Interviewer: How does a binder grip a helical surface where oily side chains lie among charged ones?

Designer: It has to cover the hydrophobic groups without stripping water from a charge and leaving it unpaired. Here the target is an AlpA family transcriptional regulator from Gammaproteobacteria, and the binder is a nanobody. Every structure and binding outcome is a computed prediction, not a measurement.

Interviewer: The target sequence is: MNDPKHSGVLRPPQAAEYLGMTTRHLYNVAERDPTFPRKIVFSARCVGWRREALDAWLKEKERAA

The starting nanobody is: DVQLVESGGGLVQAGGSLRLSCAASGFTFSDHNMYWGRQAPGKGREWVSFITSSGRYDAYASSVKGRFTISRDNAKNTLYLQMNNLKPEDTALYYCAKMAFDPVSLFVSWGQGTQVTVSS

This is the structural model for those sequences.
């Protein structure tokens, strides 16, 4: 796994940390909110989210808040 | 209750630097992601920068990337924004904010802000 600080893609635990939630909470949000960014599948066991997609989603959530 | 108190604003010449501080109380600071926003007269609020609870990740609006640096000191419950190479368009009320999700809705608590004025 690449260093999360320098990676453009965050794995589920790092994506959850990035959003300020648990991994379980992250998947709950992804299931319930159709605007949540689609995950990237690198392999059967290697999925993640682009940091810029998470940033855009957070910006939209903050604007609506 | 959540309290966020910004300081360090002021009048500065273009090209100058300022360091903003945000003192946090009423919540566990080290558990929360934090951000800086700003609002110029006659404009909507603008997202400036974001930092995760541990400080591991940060992000910047394109207009400030390379000039501003967000940081935090979890032992002092304090958030910082180092602003270098300031421009007149950076003139705004700067506020820090606490973000939390519950469960899919984002809740934001912000302070009163500190004024930054950049003269040409």
């Amino acid at each position: 796994m690449n260093d999360p600080k320098h990676s453009g893609v965050l794995r589920p635990p790092q994506a959850a940390e990035y959003l300020g939630m648990t991994t379980r909470h992250l998947y709950n949000v992804a299931e319930r909110d159709p605007t949540f960014p689609r995950k990237i599948v690198f392999s059967a066991r290697c999925v993640g989210w682009r940091r810029e997609a998470l940033d855009a989603w957070l910006k939209e959530k903050e604007r609506a808040a | 209750d959540v309290q966020l108190v910004e300081s360090g604003g002021g009048l500065v010449q273009a090209g100058g630097s300022l360091r903003l501080s945000c003192a946090a109380s009423g919540f566990t600071f080290s558990d929360h992601n934090m951000y800086w926003g700003r609002q110029a007269p006659g404009k909507g609020r603008e997202w400036v920068s974001f930092i995760t609870s541990s400080g591991r990740y940060d992000a910047y609006a394109s207009s400030v990337k390379g000039r501003f640096t967000i940081s935090r000191d979890n032992a002092k419950n304090t958030l910082y924004l180092q602003m270098n190479n300031l421009k007149p368009e950076d003139t705004a009320l700067y506020y820090c904010a606490k973000m939390a999700f519950d469960p899919v809705s984002l809740f934001v608590s912000w302070g009163q802000g500190t004024q930054v004025t950049v003269s040409s």

Both are numbered sequentially, with no antibody numbering scheme. Each step mutates the current lead, the best design so far. What does V104P do in CDR3?

Designer: Computed binding goes down sharply. The binder's Val104 rests against the target's Val29, whereas the proline variant has no reliable placement. Proline restricts the backbone and removes its amide hydrogen, which may distort the loop.

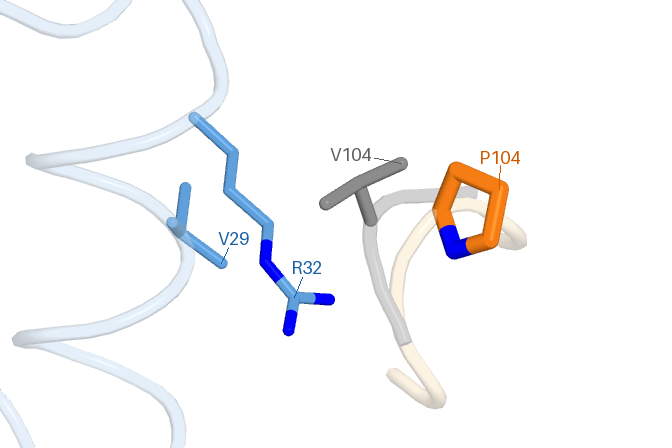
V104P near target Val29 and Arg32, with the old side chain gray, the new one orange and target residues blue. Dashes in these pictures mark polar contacts in a single prediction; the text goes by what most predictions agree on, which may be fewer bonds.

Interviewer: What about S53A together with P103G?

Designer: The pair is predicted to bind better and becomes the current lead. Position 53 in CDR2 has no lasting target contact either way, and Gly103 keeps proline's backbone hydrogen bond to the target's His25. Glycine might let CDR3 relax, but the contacts don't explain the gain or show which mutation supplies it.

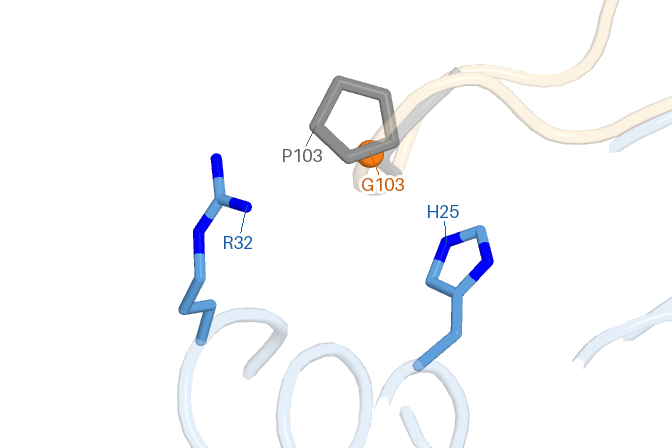
P103G beside target His25 and Arg32.

Interviewer: How does D58A fare in CDR2?

Designer: The modelled interface deteriorates. The binder's Asp58 has a backbone hydrogen bond with the target's Arg51; with alanine, that bond disappears and the nanobody sits differently. Alanine has the same backbone atoms, so the side chain's influence is probably indirect.

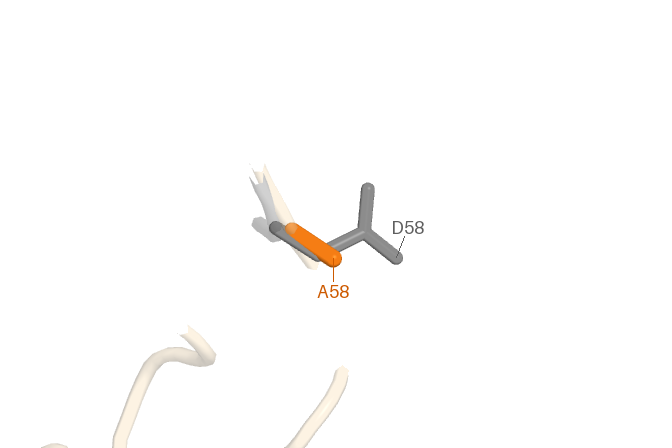
D58A, with the old binder overlaid on the new pose.

Interviewer: And L106D, in CDR3?

Designer: It is predicted to bind far more weakly. The binder's Leu106 lies against the target's Lys61 and Glu62, and the aspartate variant finds no convincing fit. Leucine probably covers the hydrocarbon stems of those charged residues, while aspartate is shorter and would bring a negative charge near the glutamate.

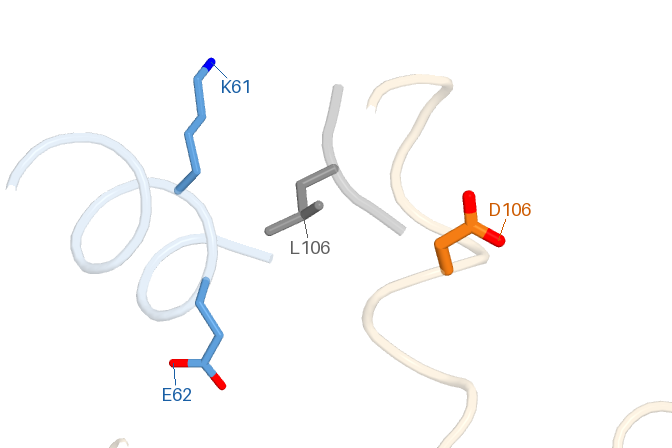
L106D overlaid on the earlier design's pose, with target Lys61 and Glu62.

Interviewer: What happens with F101W in the same loop?

Designer: Computed binding goes up, making this the current lead. The binder's Phe101 touches the target's Met21, Trp57 and Leu58. Tryptophan keeps those partners, reaches target His25 and Lys61, and hydrogen-bonds to the backbone of target Leu19. Its broader ring and NH donor seem to suit a hydrophobic patch with an available carbonyl.

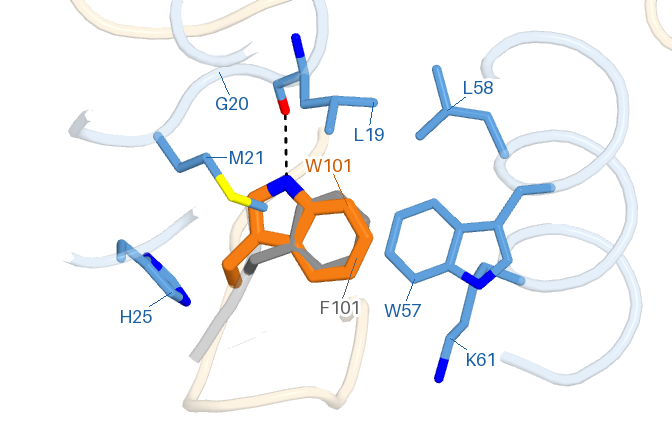
F101W among target Leu19, Met21, His25, Trp57, Leu58 and Lys61.

Interviewer: Back in CDR2, what does Y57I do?

Designer: It is expected to reduce affinity greatly. In the starting complex, the binder's Tyr57 spreads across the target's Pro4, Leu10, Glu17 and Tyr18. With isoleucine, no dependable arrangement emerges. A compact, branched side chain apparently cannot replace the ring's reach and flat face.

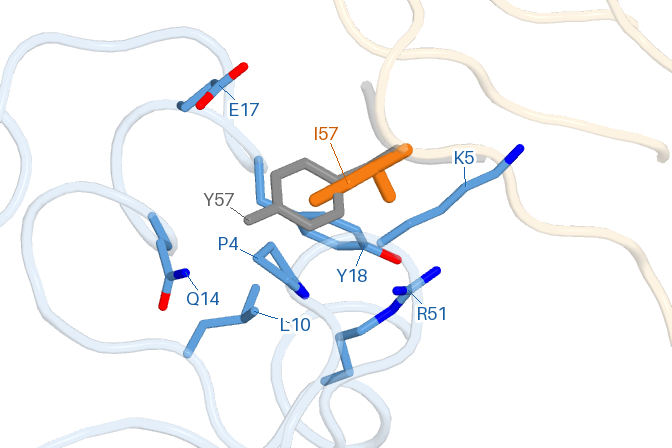
Y57I overlaid on the earlier design's pose, near target Pro4, Leu10, Glu17 and Tyr18.

Interviewer: W101Y exchanges one aromatic for another. What follows?

Designer: The modelled interface deteriorates severely. The binder's Trp101 combines broad packing with its bond to the target's Leu19 backbone, while the tyrosine variant cannot be placed with confidence. Tyrosine is smaller and holds its donor elsewhere. Since phenylalanine is accommodated here, burying a poorly paired hydroxyl may be part of the cost.

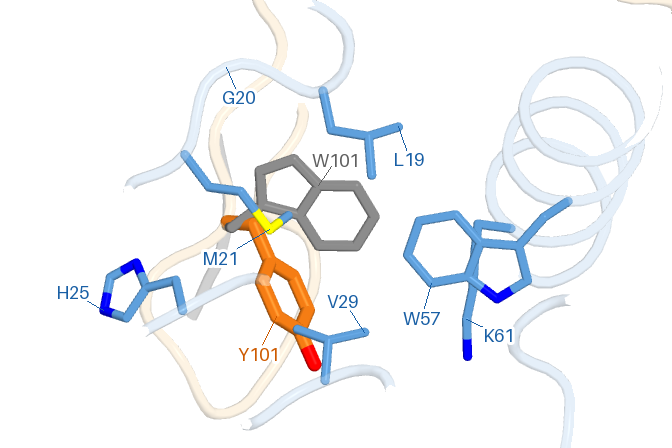
W101Y with target Leu19, Met21, His25, Trp57 and Lys61.

Interviewer: The next step combines D58T, A59R and F107I. How does it compare?

Designer: It is predicted to bind more tightly, and all three mutations enter the current lead. In CDR2, Ala59 only grazes the target, but Arg59 forms salt bridges with target Asp55 and Glu62 and leans on Lys59 between them. The binder's Thr58 gives up aspartate's salt bridge to target Lys5 while keeping the backbone bond to target Arg51. Position 107 in CDR3 has no steady contact before or after.

Elsewhere, the binder's Trp47 moves from target Lys59 to Glu62, and its Met99 and Leu106 gain target Leu58 and Ala65, respectively. Arginine reaching the acids is a plausible explanation, though this step doesn't isolate it.

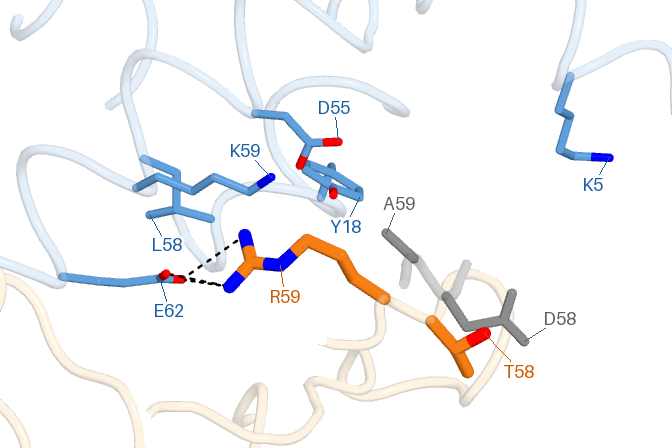
A59R and D58T near target Lys5, Asp55, Lys59 and Glu62.

Interviewer: What comes of Y57V with T58E?

Designer: Computed binding goes down steeply. The current lead sets Tyr57 against the target's Leu10 and Tyr18, with a backbone bond between Thr58 and target Arg51; the variant has no trustworthy binding geometry. Losing the ring echoes the isoleucine result, although the new glutamate may contribute too.

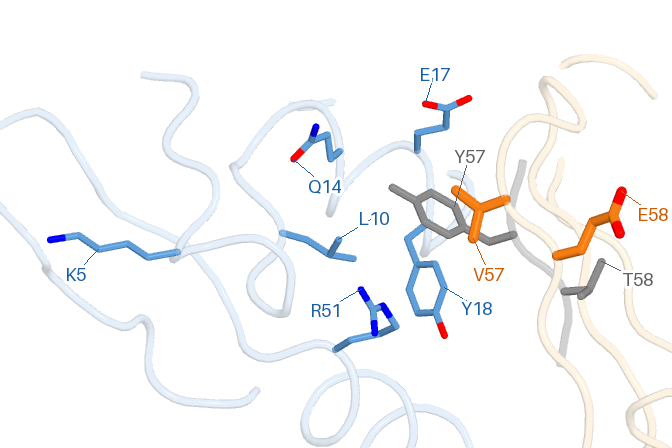
Y57V and T58E with target Leu10, Tyr18 and Arg51.

Interviewer: And R59Y alone?

Designer: That variant is predicted to bind much worse. The salt bridges to the target's Asp55 and Glu62 vanish, and tyrosine merely brushes target Tyr18 and Arg51. The binder's Tyr57 also loses target Leu10. A neutral ring seems a poor substitute for a flexible positive side chain facing these acids.

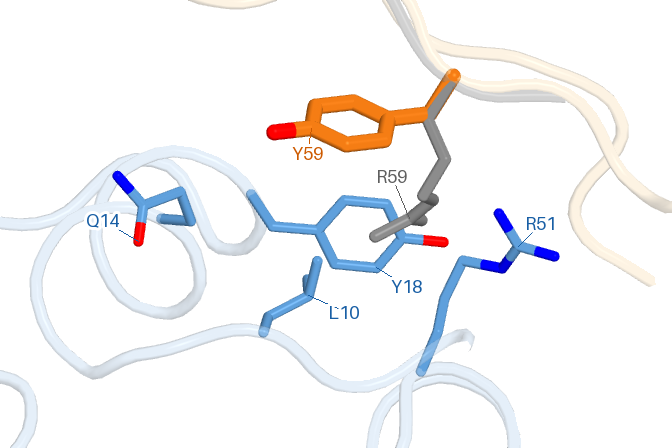
R59Y, with the old binder overlaid on the new pose, near target Leu10, Gln14, Tyr18 and Arg51.

Interviewer: F50Y adds a hydroxyl in CDR2. What is its effect?

Designer: It is expected to enhance affinity, and it joins the current lead. The binder's Tyr50 retains phenylalanine's packing against the target's Tyr18 and Leu58 and adds a hydrogen bond to that Tyr18's backbone. The binder's Thr52 also gains contact with target Glu17. The hydroxyl appears to find a partner without displacing the ring.

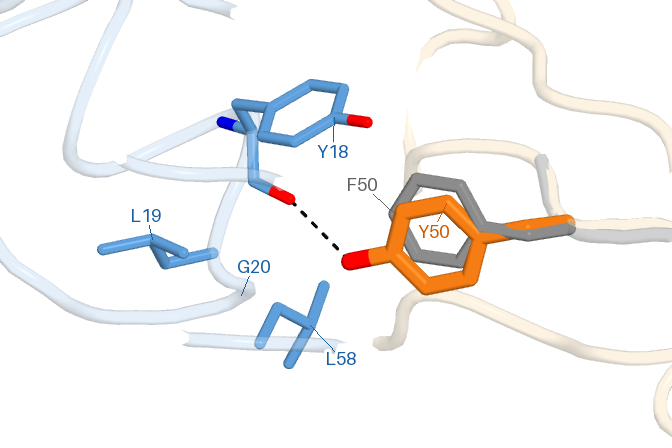
F50Y beside target Tyr18, Leu19, Gly20 and Leu58.

Interviewer: How about Y50F, R59A and S105D together?

Designer: The combination is predicted to bind more weakly. The binder's Phe50 still touches target Tyr18 but loses the hydrogen bond and target Leu58, while Ala59 cannot make arginine's salt bridges. Position 105 in CDR3 remains without a stable partner. Framework Arg45 picks up a salt bridge to target Glu62, apparently too little to compensate.

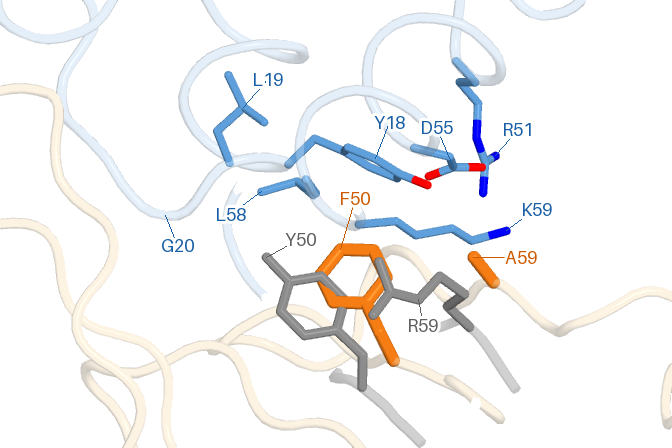
R59A and Y50F near target Tyr18, Arg51, Asp55, Leu58 and Lys59.

Interviewer: Suppose Y50F and R59A come with V104P instead?

Designer: Then computed binding goes down a long way. Again the binder loses Tyr50's hydrogen bond and Arg59's salt bridges. In addition, its Val104 in the current lead nestles against the target's Val29, Arg32 and Asp33 and has a backbone hydrogen bond to target Lys61. Proline only skims that lysine, so both CDR2 and CDR3 give up contacts.

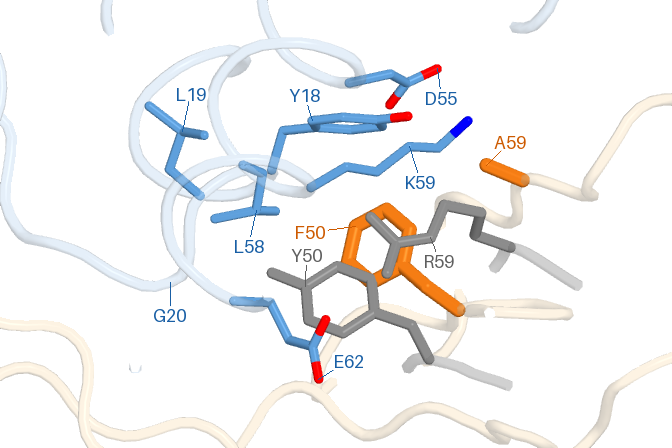
R59A and Y50F with target Tyr18, Asp55, Leu58, Lys59 and Glu62.

Interviewer: And just R59A with V104P?

Designer: This is predicted to bind worse than the current lead. The binder's Ala59 and Pro104 hardly reach the target, and its Trp101 and Leu106 lose target Lys61 and Ala65, respectively. The setback is smaller than in the previous step, and the only sequence difference is that Tyr50 stays, which supports the value of its hydroxyl.

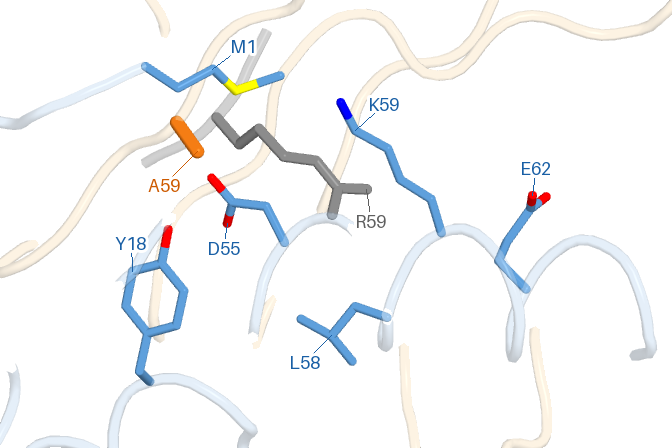
R59A near target Tyr18, Asp55, Lys59 and Glu62.

Interviewer: What does G103D do in CDR3?

Designer: Computed binding is essentially unchanged, so the current lead keeps glycine. The binder's Asp103 preserves the backbone bond to target His25 and adds a salt bridge to target Arg32, but neighboring Val104 loses that arginine. The changes may cancel, and exposed salt bridges often yield little because water already stabilizes both charges.

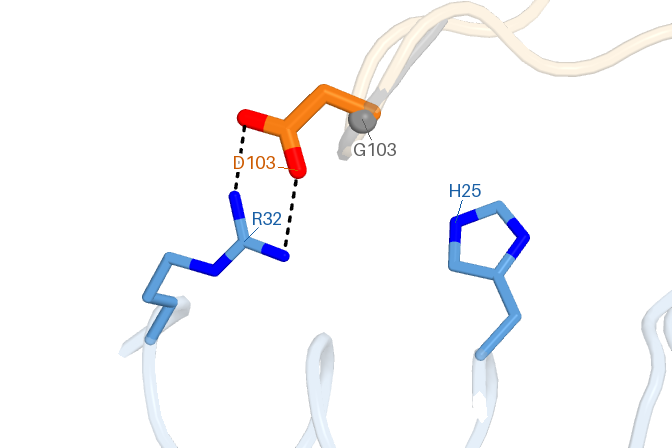
G103D beside target His25 and Arg32.

Interviewer: How does L106Y turn out?

Designer: The modelled interface deteriorates. The binder's Leu106 covers the target's Lys61, Glu62 and Ala65. Tyrosine keeps the lysine but turns toward target Trp57 and Leu58 and hydrogen-bonds to the backbone of target Leu19. Meanwhile the binder's Trp101 loses both of those leucines, suggesting that the two aromatics compete for one site.

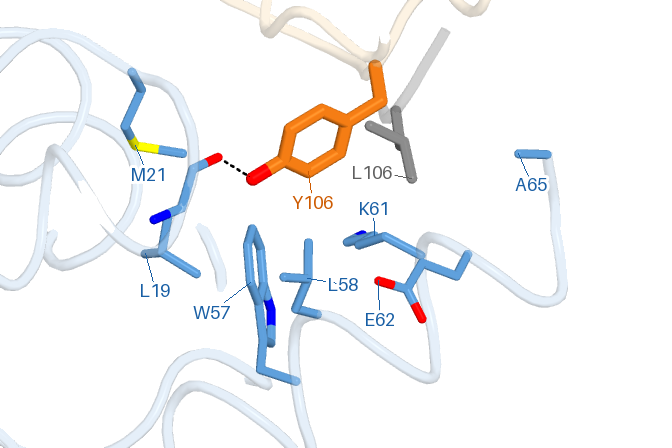
L106Y among target Leu19, Trp57, Leu58, Lys61, Glu62 and Ala65.

Interviewer: What about R56T with R59A, both in CDR2?

Designer: Together they are expected to reduce affinity. The binder's Thr56 replaces arginine's packing against target Glu17 with a hydrogen bond, but its Asn33 and Thr52 lose their contacts with that glutamate. Ala59 again forfeits the salt bridges to target Asp55 and Glu62. That loss probably matters, though the two effects cannot be separated.

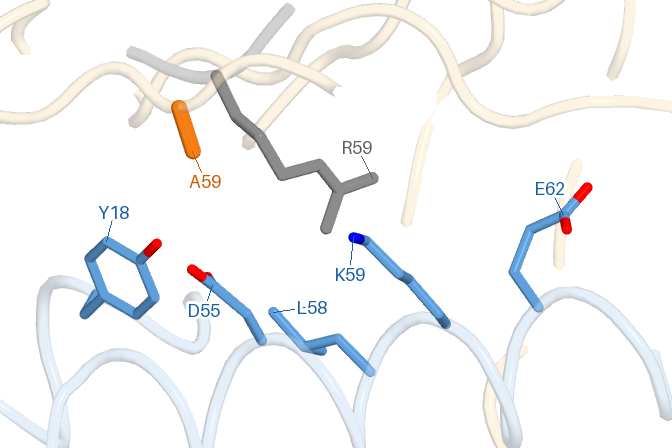
R59A with target Tyr18, Asp55, Leu58, Lys59 and Glu62.

Interviewer: Which design comes out best overall?

Designer: The one carrying F50Y, S53A, D58T, A59R, F101W, P103G and F107I. It is predicted to bind far more tightly than the start, and its interface is modelled with confidence.

Its sequence is: DVQLVESGGGLVQAGGSLRLSCAASGFTFSDHNMYWGRQAPGKGREWVSYITASGRYTRYASSVKGRFTISRDNAKNTLYLQMNNLKPEDTALYYCAKMAWDGVSLIVSWGQGTQVTVSS

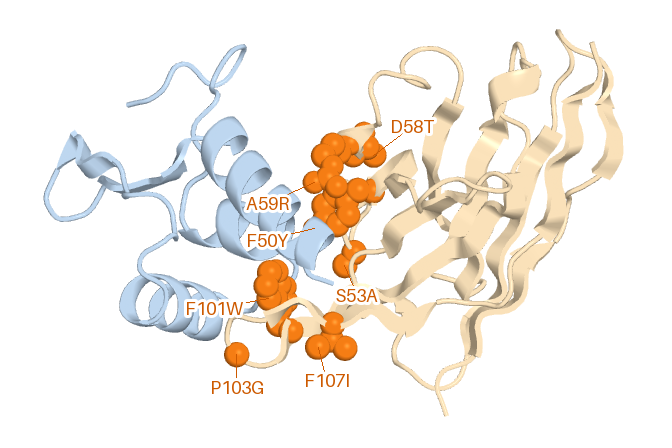
The whole final complex, with the target pale blue, the binder pale orange and side chains that differ from the start as orange spheres.

Interviewer: So what does this target want from a binder?

Designer: The predictions favor aromatics that pack while hydrogen-bonding to the target's backbone: binder Trp101 at target Leu19, and binder Tyr50 at target Tyr18. They also favor the broad ring of binder Tyr57 over target Leu10 and Tyr18, and a long positive side chain, binder Arg59, facing target Asp55 and Glu62. In CDR3, the aliphatic Val104 and Leu106 suit the surfaces around target Val29 and Lys61. Binder positions 58 and 103 contribute backbone bonds and allow some choice: threonine or aspartate at the former, glycine or aspartate at the latter.

On the binder, the predictions argue against branched aliphatics at 57, alanine at 58, giving up Arg59, tyrosine at 101, proline at 104, and aspartate or tyrosine at 106. They favor new polar contacts that leave the neighboring packing intact.